Engineer: The target is a PRC-barrel domain-containing protein from Halorubraceae.

Target sequence: MDQVLASSLNGYSVMTTTGAELGVLSNVTADLQTGELEYFRIDPNGNNTGGFQETDAGHILVPADAVSEKSDYLLVEPASE

Starting nanobody, numbered sequentially along the chain: QVQLQESGGGLVQAGGSLRLSCAASGSTSGFLNMGWYRQAPGKEREFVAAIFLFEMEFYADSVKGRFTISRDNAKNTVYLQMNSLKPEDTAVYYCAVRAFGRSSFAYWGQGTQVTVSS

Backbone model:
């Protein structure tokens, strides 16, 4: 798993389909062998993680397959409960 | 379902340029990422370039500085501009797309041949 920093990301807001704010986008990771986007890393703005894992540094890891739309927000399906 | 149509392949001399196009059609709310792959005879398919949301671009080391990926969201089309071509770039080039909510590239084109003569 290769991690790629995208310097053009400017804290794009991340919301769940249930209306919860997770925080702002800080980074993405991709597998450069396969060209697949893997995770969005979210700088949290509160205690709601959407059921997603957190890194040791406290970022929320949102799998790319959870993303349902991109508009003014990055809209994600929360993790199964 | 998504249908992909590739074009722009052909024969070119080393040092030349080609521009590949891949038009995507079908029922979807958009694409999470779109990419190009290639397969030379006797080799495994390898990643060439991908473009993600927010126009983030990623390239295999072997093509960095020579190839440029871009997309036209209005036409649902991804492009690969290939400059400074080398005989080692000879391969069938495949377009692939990943729709929202999918775990991997789910839709692939049939491929377009690129042949670079020395």
């Amino acid at each position: 798993m290769d991690q790629v920093l995208a310097s053009s990301l400017n804290g794009y807001s991340v919301m769940t389909t249930t209306g919860a704010e997770l925080g702002v986008l800080s980074n993405v990771t991709a597998d450069l062998q396969t060209g697949e986007l893997e995770y969005f890393r979210i700088d949290p703005n509160g205690n709601n993680t959407g059921g997603f894992q957190e890194t040791d540094a406290g970022h929320i890891l949102v799998p790319a397959d959870a993303v349902s739309e991109k508009s003014d927000y990055l809209l994600v399906e929360p993790a199964s409960e | 379902q998504v249908q992909l149509q590739e074009s722009g392949g052909g024969l070119v001399q080393a040092g030349g340029s080609l521009r590949l196009s891949c038009a995507a059609s079908g029922s979807t709310s958009g694409f999470l990422n779109m990419g190009w792959y290639r397969q030379a005879p006797g080799k495994e398919r390898e990643f060439v370039a991908a473009i993600f949301l927010f126009e983030m671009e990623f390239y295999a080391d072997s093509v960095k500085g020579r190839f440029t990926i871009s997309r036209d969201n209005a036409k649902n089309t991804v492009y690969l501009q290939m400059n400074s071509l080398k005989p080692e770039d000879t391969a069938v080039y495949y377009c692939a797309v990943r729709a929202f909510g999918r775990s991997s590239f789910a839709y692939w084109g049939q491929g377009t041949q690129v042949t670079v003569s020395s």

Analyst: All structures and outcomes here are computed rather than measured, with each effect resting on how a prediction rates the interface.

Engineer: What happens with L32T in CDR1, F52V and F54D in CDR2, and S104Y in CDR3?

Analyst: Predicted binding is reduced, so the starting design remains the reference. There, binder Leu32 rests against target Leu37, Phe40 and Ala64. Binder Phe52 meets target Ala30 and Leu37, while binder Phe54 covers target Leu9, Tyr12, Leu25 and Lys70. The variant cannot be placed reliably. Shrinking hydrophobic side chains and putting a charge beside leucines probably costs more than any tyrosine at 104 offers.

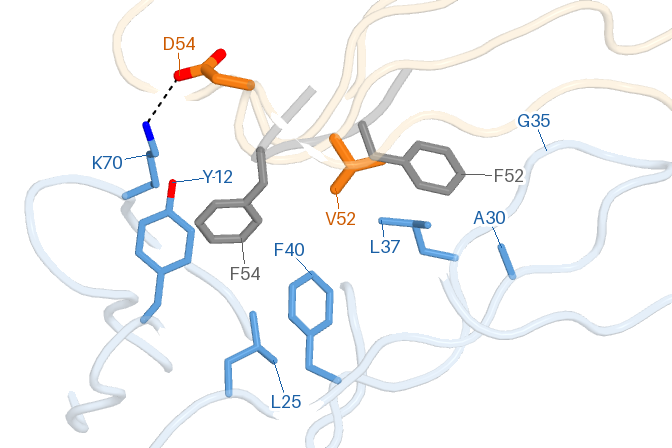
F54D and F52V near target Tyr12, Leu25, Ala30 and Leu37, with old side chains gray, new ones orange and target residues blue. These views use one predicted model apiece and draw its polar contacts as dashes; the text goes by what most predictions agree on, which may be fewer bonds.

Engineer: How about N33H in CDR1, with G101R, R102K and S103N in CDR3?

Analyst: That is a predicted loss, with no dependable binding position. In the reference, binder Asn33 only grazes target Gly35 and Leu37, and binder Arg102 and Ser103 brush target Asp65. Binder Gly101, however, forms a backbone-to-backbone hydrogen bond with target Val67. A side chain there may hinder that close approach, though the mutations cannot be separated.

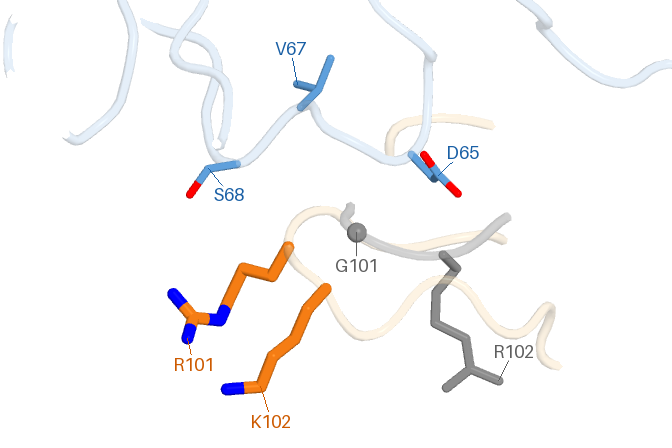
G101R and R102K beside target Asp65, Val67 and Ser68.

Engineer: And F52T, F54L and M56Y in CDR2, plus R102Y?

Analyst: By the model, this variant is much less likely to bind, and its placement is uncertain. It replaces both phenylalanines along with binder Met56, which lies against target Ala6, Leu9 and Val28. Threonine offers less nonpolar surface and tyrosine is more rigid than methionine, so CDR2 may no longer fit this hydrophobic face.

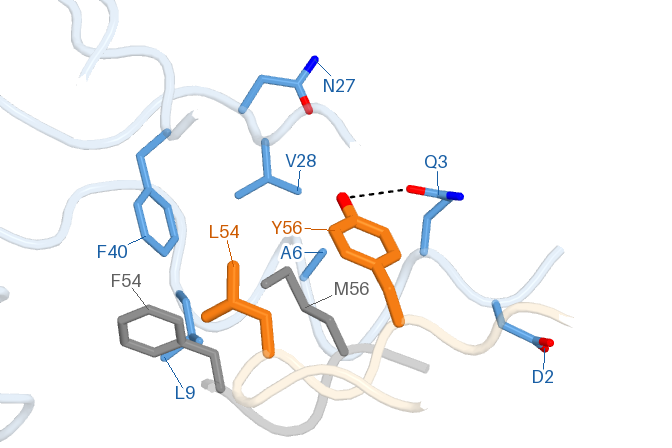
F54L and M56Y near target Ala6, Leu9, Val28 and Phe40.

Engineer: What do F52Q and F58E do in CDR2?

Analyst: They bring a large predicted loss. Binder Phe52 normally contacts target Ala30 and Leu37, and binder Phe58 contacts target Val4 and Leu32. No convincing arrangement emerges for the variant. Those partners are all nonpolar, so they would probably offer little compensation for stripping water from an amide and a carboxylate.

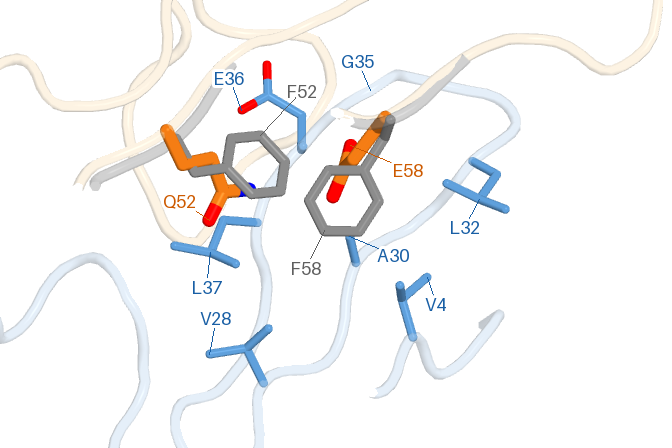
F58E and F52Q near target Val4, Ala30, Leu32 and Leu37, with the variant overlaid on the earlier design's pose.

Engineer: What about S104Y with F105R in CDR3?

Analyst: Predicted binding is essentially unchanged, and the reference stays. Binder Ser104 hardly reaches target Glu36, whereas the tyrosine hydrogen-bonds to the backbone of target Leu37 and leans on Asp65. But binder Arg98 loses its own bond to that backbone, and Arg105 finds no lasting partner where phenylalanine touched target Glu36. The gains and losses seem to cancel.

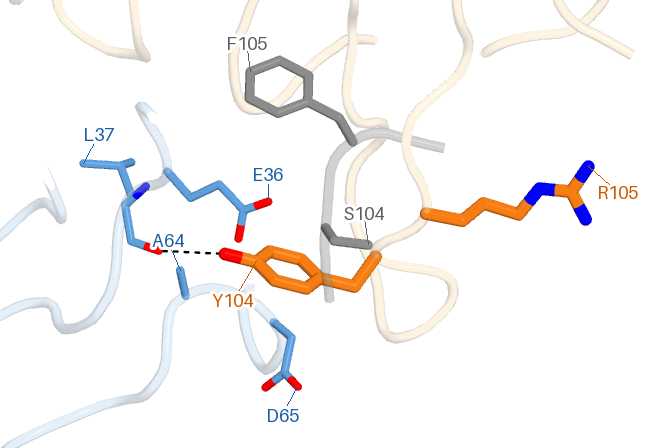
S104Y and F105R near target Glu36, Leu37 and Asp65, with the old binder overlaid on the new pose.

Engineer: How do L32I and N33Q in CDR1 fare with F52L and L53F in CDR2?

Analyst: Predicted binding is improved, and this variant becomes the reference. Binder Gln33, longer than asparagine, hydrogen-bonds to the backbone of target Gly35 and Leu37. Binder Phe53 spans target Tyr12, Phe40, Lys70 and Leu74, where leucine met only Lys70. Binder Ile32 and Leu52 keep target Leu37 but give up Ala64 and Ala30, respectively, and binder Phe54 shifts from target Tyr12 and Lys70 toward Val28. The new bonds and broader aromatic contact plausibly explain the gain.

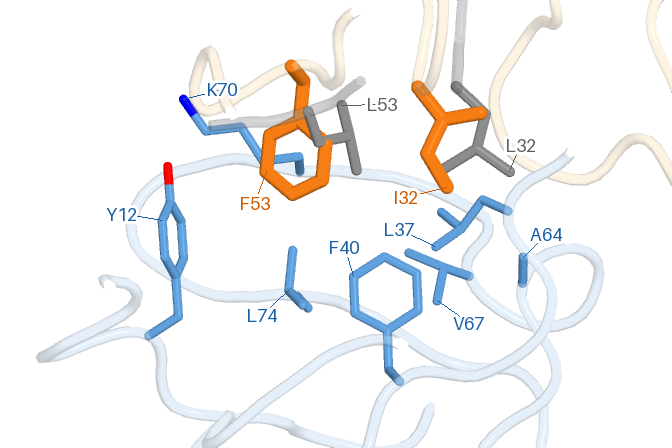
L32I and L53F among target Tyr12, Leu37, Phe40, Lys70 and Leu74.

Engineer: What if Q33N and F53L restore two of the starting residues?

Analyst: Predicted binding falls sharply, and the model no longer settles on a placement. Asparagine may be too short for the bonds to target Gly35 and Leu37, and leucine too small to span target Tyr12, Phe40 and Leu74. With binder Ile32 and Leu52 present, the pair matters greatly, although their individual shares are unknown.

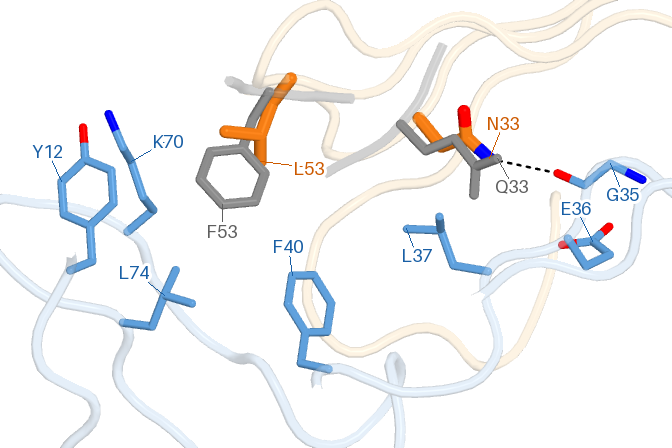
F53L and Q33N near target Tyr12, Gly35, Leu37, Phe40 and Leu74.

Engineer: What comes of E55G and M56L in CDR2, with A106D in CDR3?

Analyst: The variant is more likely to bind, by the model, and takes over as the reference. Binder positions 55 and 106 have no persistent target contact before or after, and Leu56 touches target Leu5 as methionine did. Binder Gln33 even loses contact with target Glu36, and binder Ser103 with target Asp65. The contacts do not explain this gain.

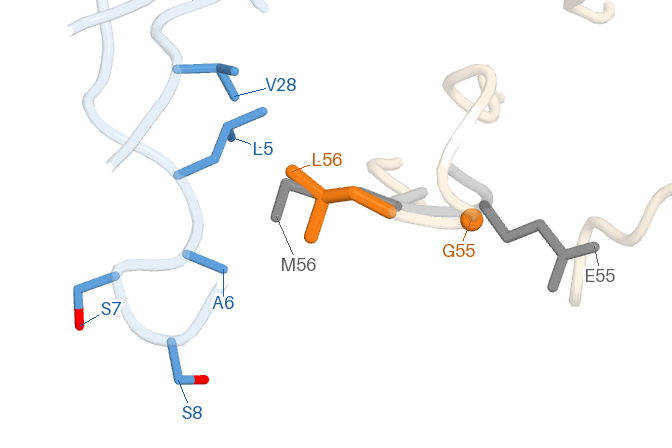
M56L and E55G near target Leu5, Ala6 and Val28.

Engineer: And F53W with L56I in CDR2?

Analyst: Those give a predicted loss. Binder Trp53 keeps target Phe40, Lys70 and Leu74 but loses Tyr12. Binder residue 56 moves from target Leu5 to Leu9, and binder Phe54 trades target Val28 for Phe40. The larger ring and the differently branched isoleucine may push the loop into a poorer fit.

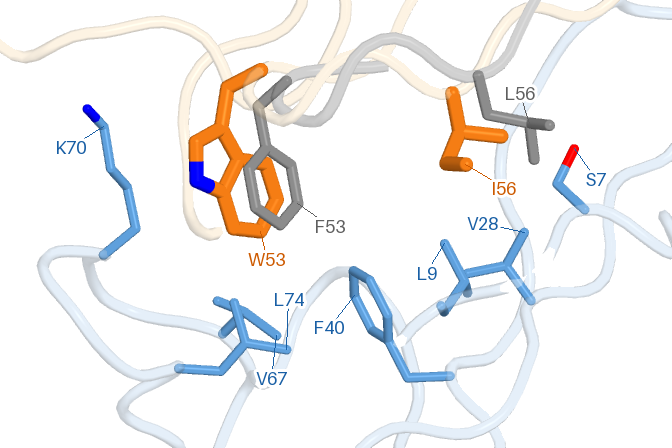
F53W and L56I near target Leu9, Phe40, Lys70 and Leu74.

Engineer: Suppose CDR2 takes F54L, L56F, F58L and Y59F.

Analyst: Predicted binding is reduced. Binder Leu54 keeps target Leu9 and picks up Tyr12, but drops Leu25 and Val28. Binder Phe56 spreads over target Val4, Leu5, Ala6 and Leu9, while binder Leu58 gains target Val4 and loses Leu5 and Gly35. Position 59 stays marginal. Binder Phe53 again loses target Tyr12, so the wider coverage at 56 may come at the expense of its neighbors.

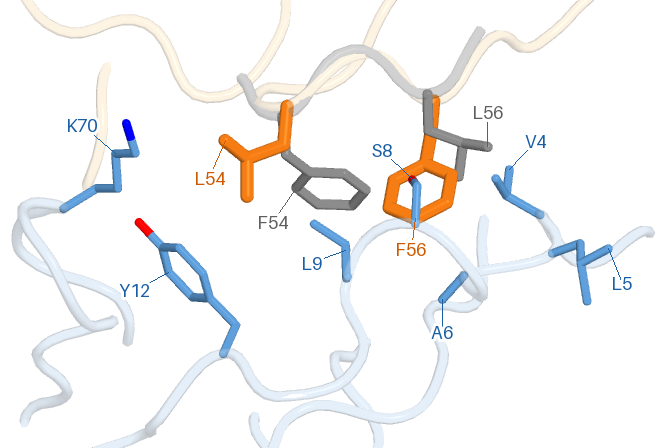
F54L and L56F near target Val4, Leu5, Ala6, Leu9 and Tyr12.

Engineer: What about F54M in CDR2 with F100W in CDR3?

Analyst: This is a predicted gain, and both mutations carry forward into the reference. Binder Trp100 keeps phenylalanine's contacts with target Val67, Glu69 and Lys70, and exchanges Ser68 for Leu74. Binder Met54 retains only target Leu9, while binder Ser103 regains target Asp65. The larger ring may help by reaching Leu74, which binder Phe53 also touches, but neither mutation appears alone.

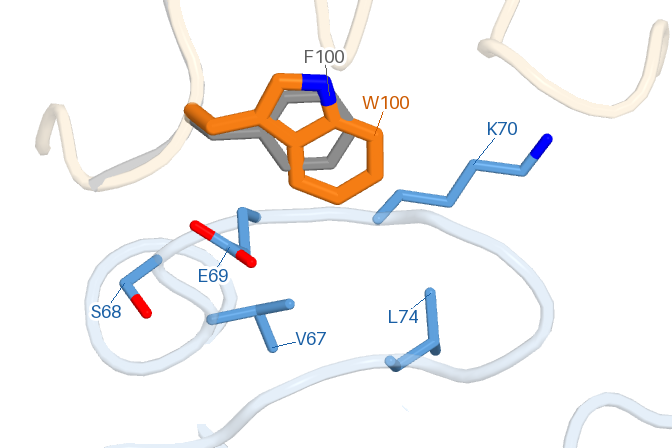
F100W beside target Val67, Ser68, Glu69, Lys70 and Leu74.

Engineer: How does the combination of F53V, Y59I and F105Y turn out?

Analyst: It is far less likely to bind, by the model. Binder Val53 holds none of phenylalanine's contacts with target Tyr12, Phe40, Lys70 and Leu74, and binder Trp100 loses target Lys70 too. Binder Ile59 drops a faint contact with target Leu32, while Tyr105 still meets target Glu36. Other CDR2 residues find new partners, but the vacated site at 53 is the likeliest cause.

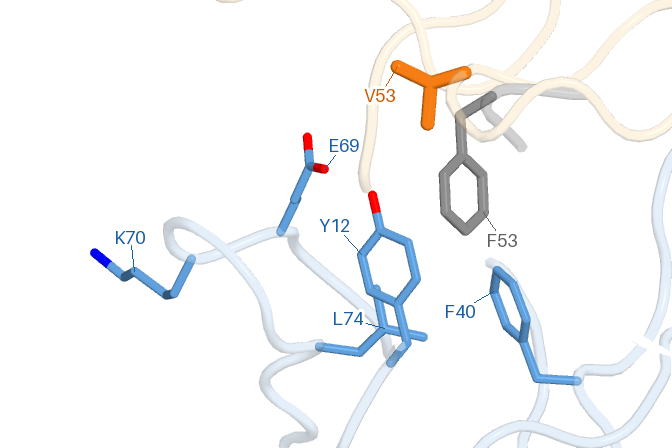
F53V facing target Tyr12, Phe40, Lys70 and Leu74.

Engineer: What is the effect of Q33F with L56F?

Analyst: Predicted binding is greatly reduced, with no trustworthy placement. Phenylalanine at binder position 33 has no side-chain group to replace glutamine's hydrogen bonds to target Gly35 and Leu37. Binder Leu56 sits against target Ala6 in the current reference, and a ring may crowd that spot. Phe56 did make contacts in an earlier variant, so I suspect position 33 more.

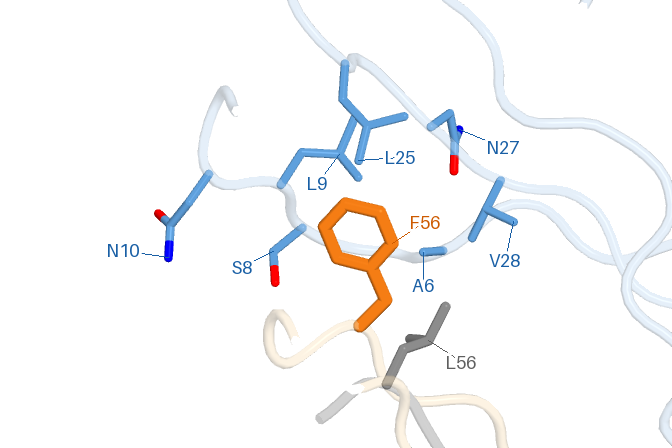
L56F near target Ala6, Leu9, Leu25 and Val28.

Engineer: And W100L with G101I in CDR3?

Analyst: The result is a large predicted loss. Binder Leu100 keeps target Glu69 and Lys70 but misses Val67 and Leu74. Binder Ile101 only skims target Val67, without glycine's backbone bond. In CDR1, binder Ile32 loses target Leu37 and Phe40, and Gln33 loses its bond to target Leu37. A smaller side chain at 100 and a bulky one at 101 seem to unseat more than their own loop.

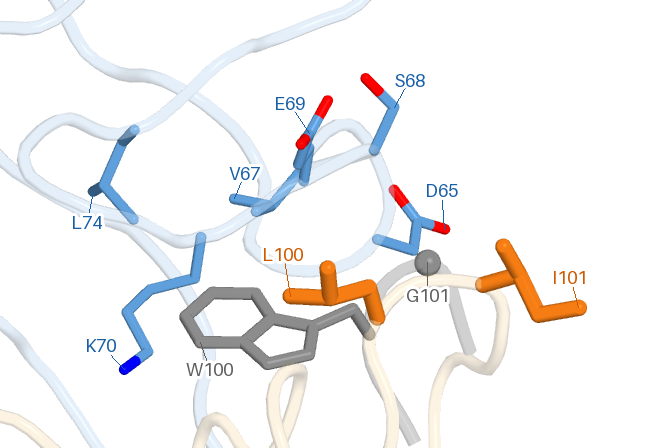
W100L and G101I beside target Val67, Glu69, Lys70 and Leu74.

Engineer: What happens with Q33M and L52Y?

Analyst: The model makes binding much less likely and cannot position the variant with confidence. Methionine resembles glutamine in length but lacks the amide that bonds to the target backbone, suggesting that reach alone is insufficient at binder position 33. Binder Tyr52 may also fit poorly where leucine rests on target Leu37. Phenylalanine sits there in the starting design, so a ring is not inherently excluded.

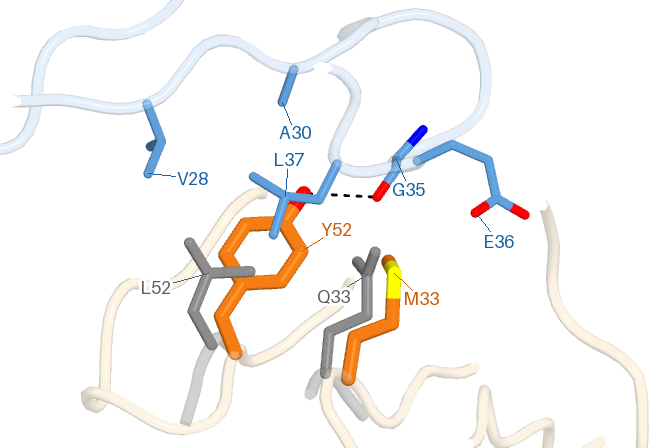
L52Y and Q33M near target Ala30, Gly35, Glu36 and Leu37.

Engineer: How about F53Y in CDR2, with R98E, G101S and F105Y in CDR3?

Analyst: Predicted binding drops steeply, and the placement is unresolved. Binder Glu98 cannot donate arginine's hydrogen bond to the backbone of target Leu37, and it may repel nearby target Glu36. Binder Tyr53 adds a hydroxyl at a largely hydrophobic site, and Ser101 may disturb the pairing with target Val67. Binder Tyr105 could still touch target Glu36, as it did before. No single cause can be isolated.

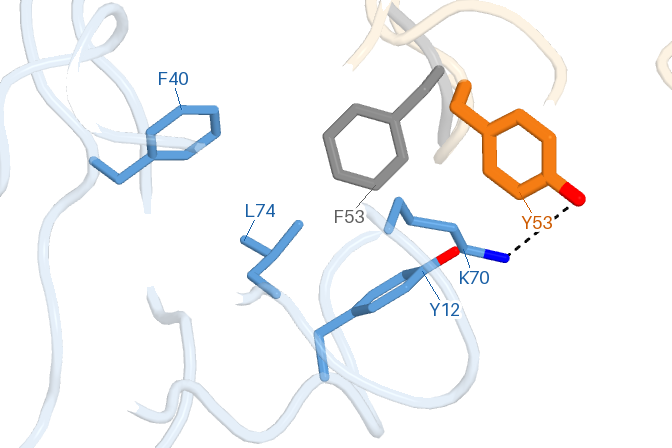
F53Y near target Tyr12, Phe40, Lys70 and Leu74.

Engineer: Which design is best overall?

Analyst: The current reference, carrying L32I, N33Q, F52L, L53F, F54M, E55G, M56L, F100W and A106D. Its predicted binding is far better than the starting design's, with moderate confidence in the interface.

Final sequence: QVQLQESGGGLVQAGGSLRLSCAASGSTSGFIQMGWYRQAPGKEREFVAAILFMGLEFYADSVKGRFTISRDNAKNTVYLQMNSLKPEDTAVYYCAVRAWGRSSFDYWGQGTQVTVSS

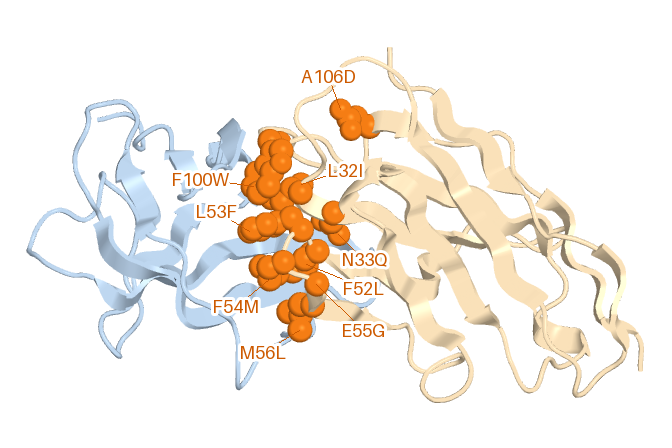
The whole final complex, with the target pale blue, the binder pale orange and side chains that differ from the start as orange spheres.

Engineer: So what does this target want from a binder?

Analyst: The predictions favor hydrophobic coverage combined with hydrogen bonds to the target backbone. On the binder, that means phenylalanine at 53 against target Tyr12, Phe40, Lys70 and Leu74, with a large aromatic at 100 alongside. Gln33 and Arg98 bond to the backbone around target Leu37, and Gly101 pairs with target Val67. Nonpolar side chains suit binder positions 32, 52, 54, 56 and 58, while framework Tyr37 and Phe47 hold the region around target Thr34.

The predictions disfavor shrinking 53 or 100, removing the amide at 33, adding a side chain at 101, and placing acidic residues at 54, 58 or 98. Extra bulk is no sure benefit either, as the variant with Trp53 suggests. Because the mutations come in groups, each preference for a single position remains an inference.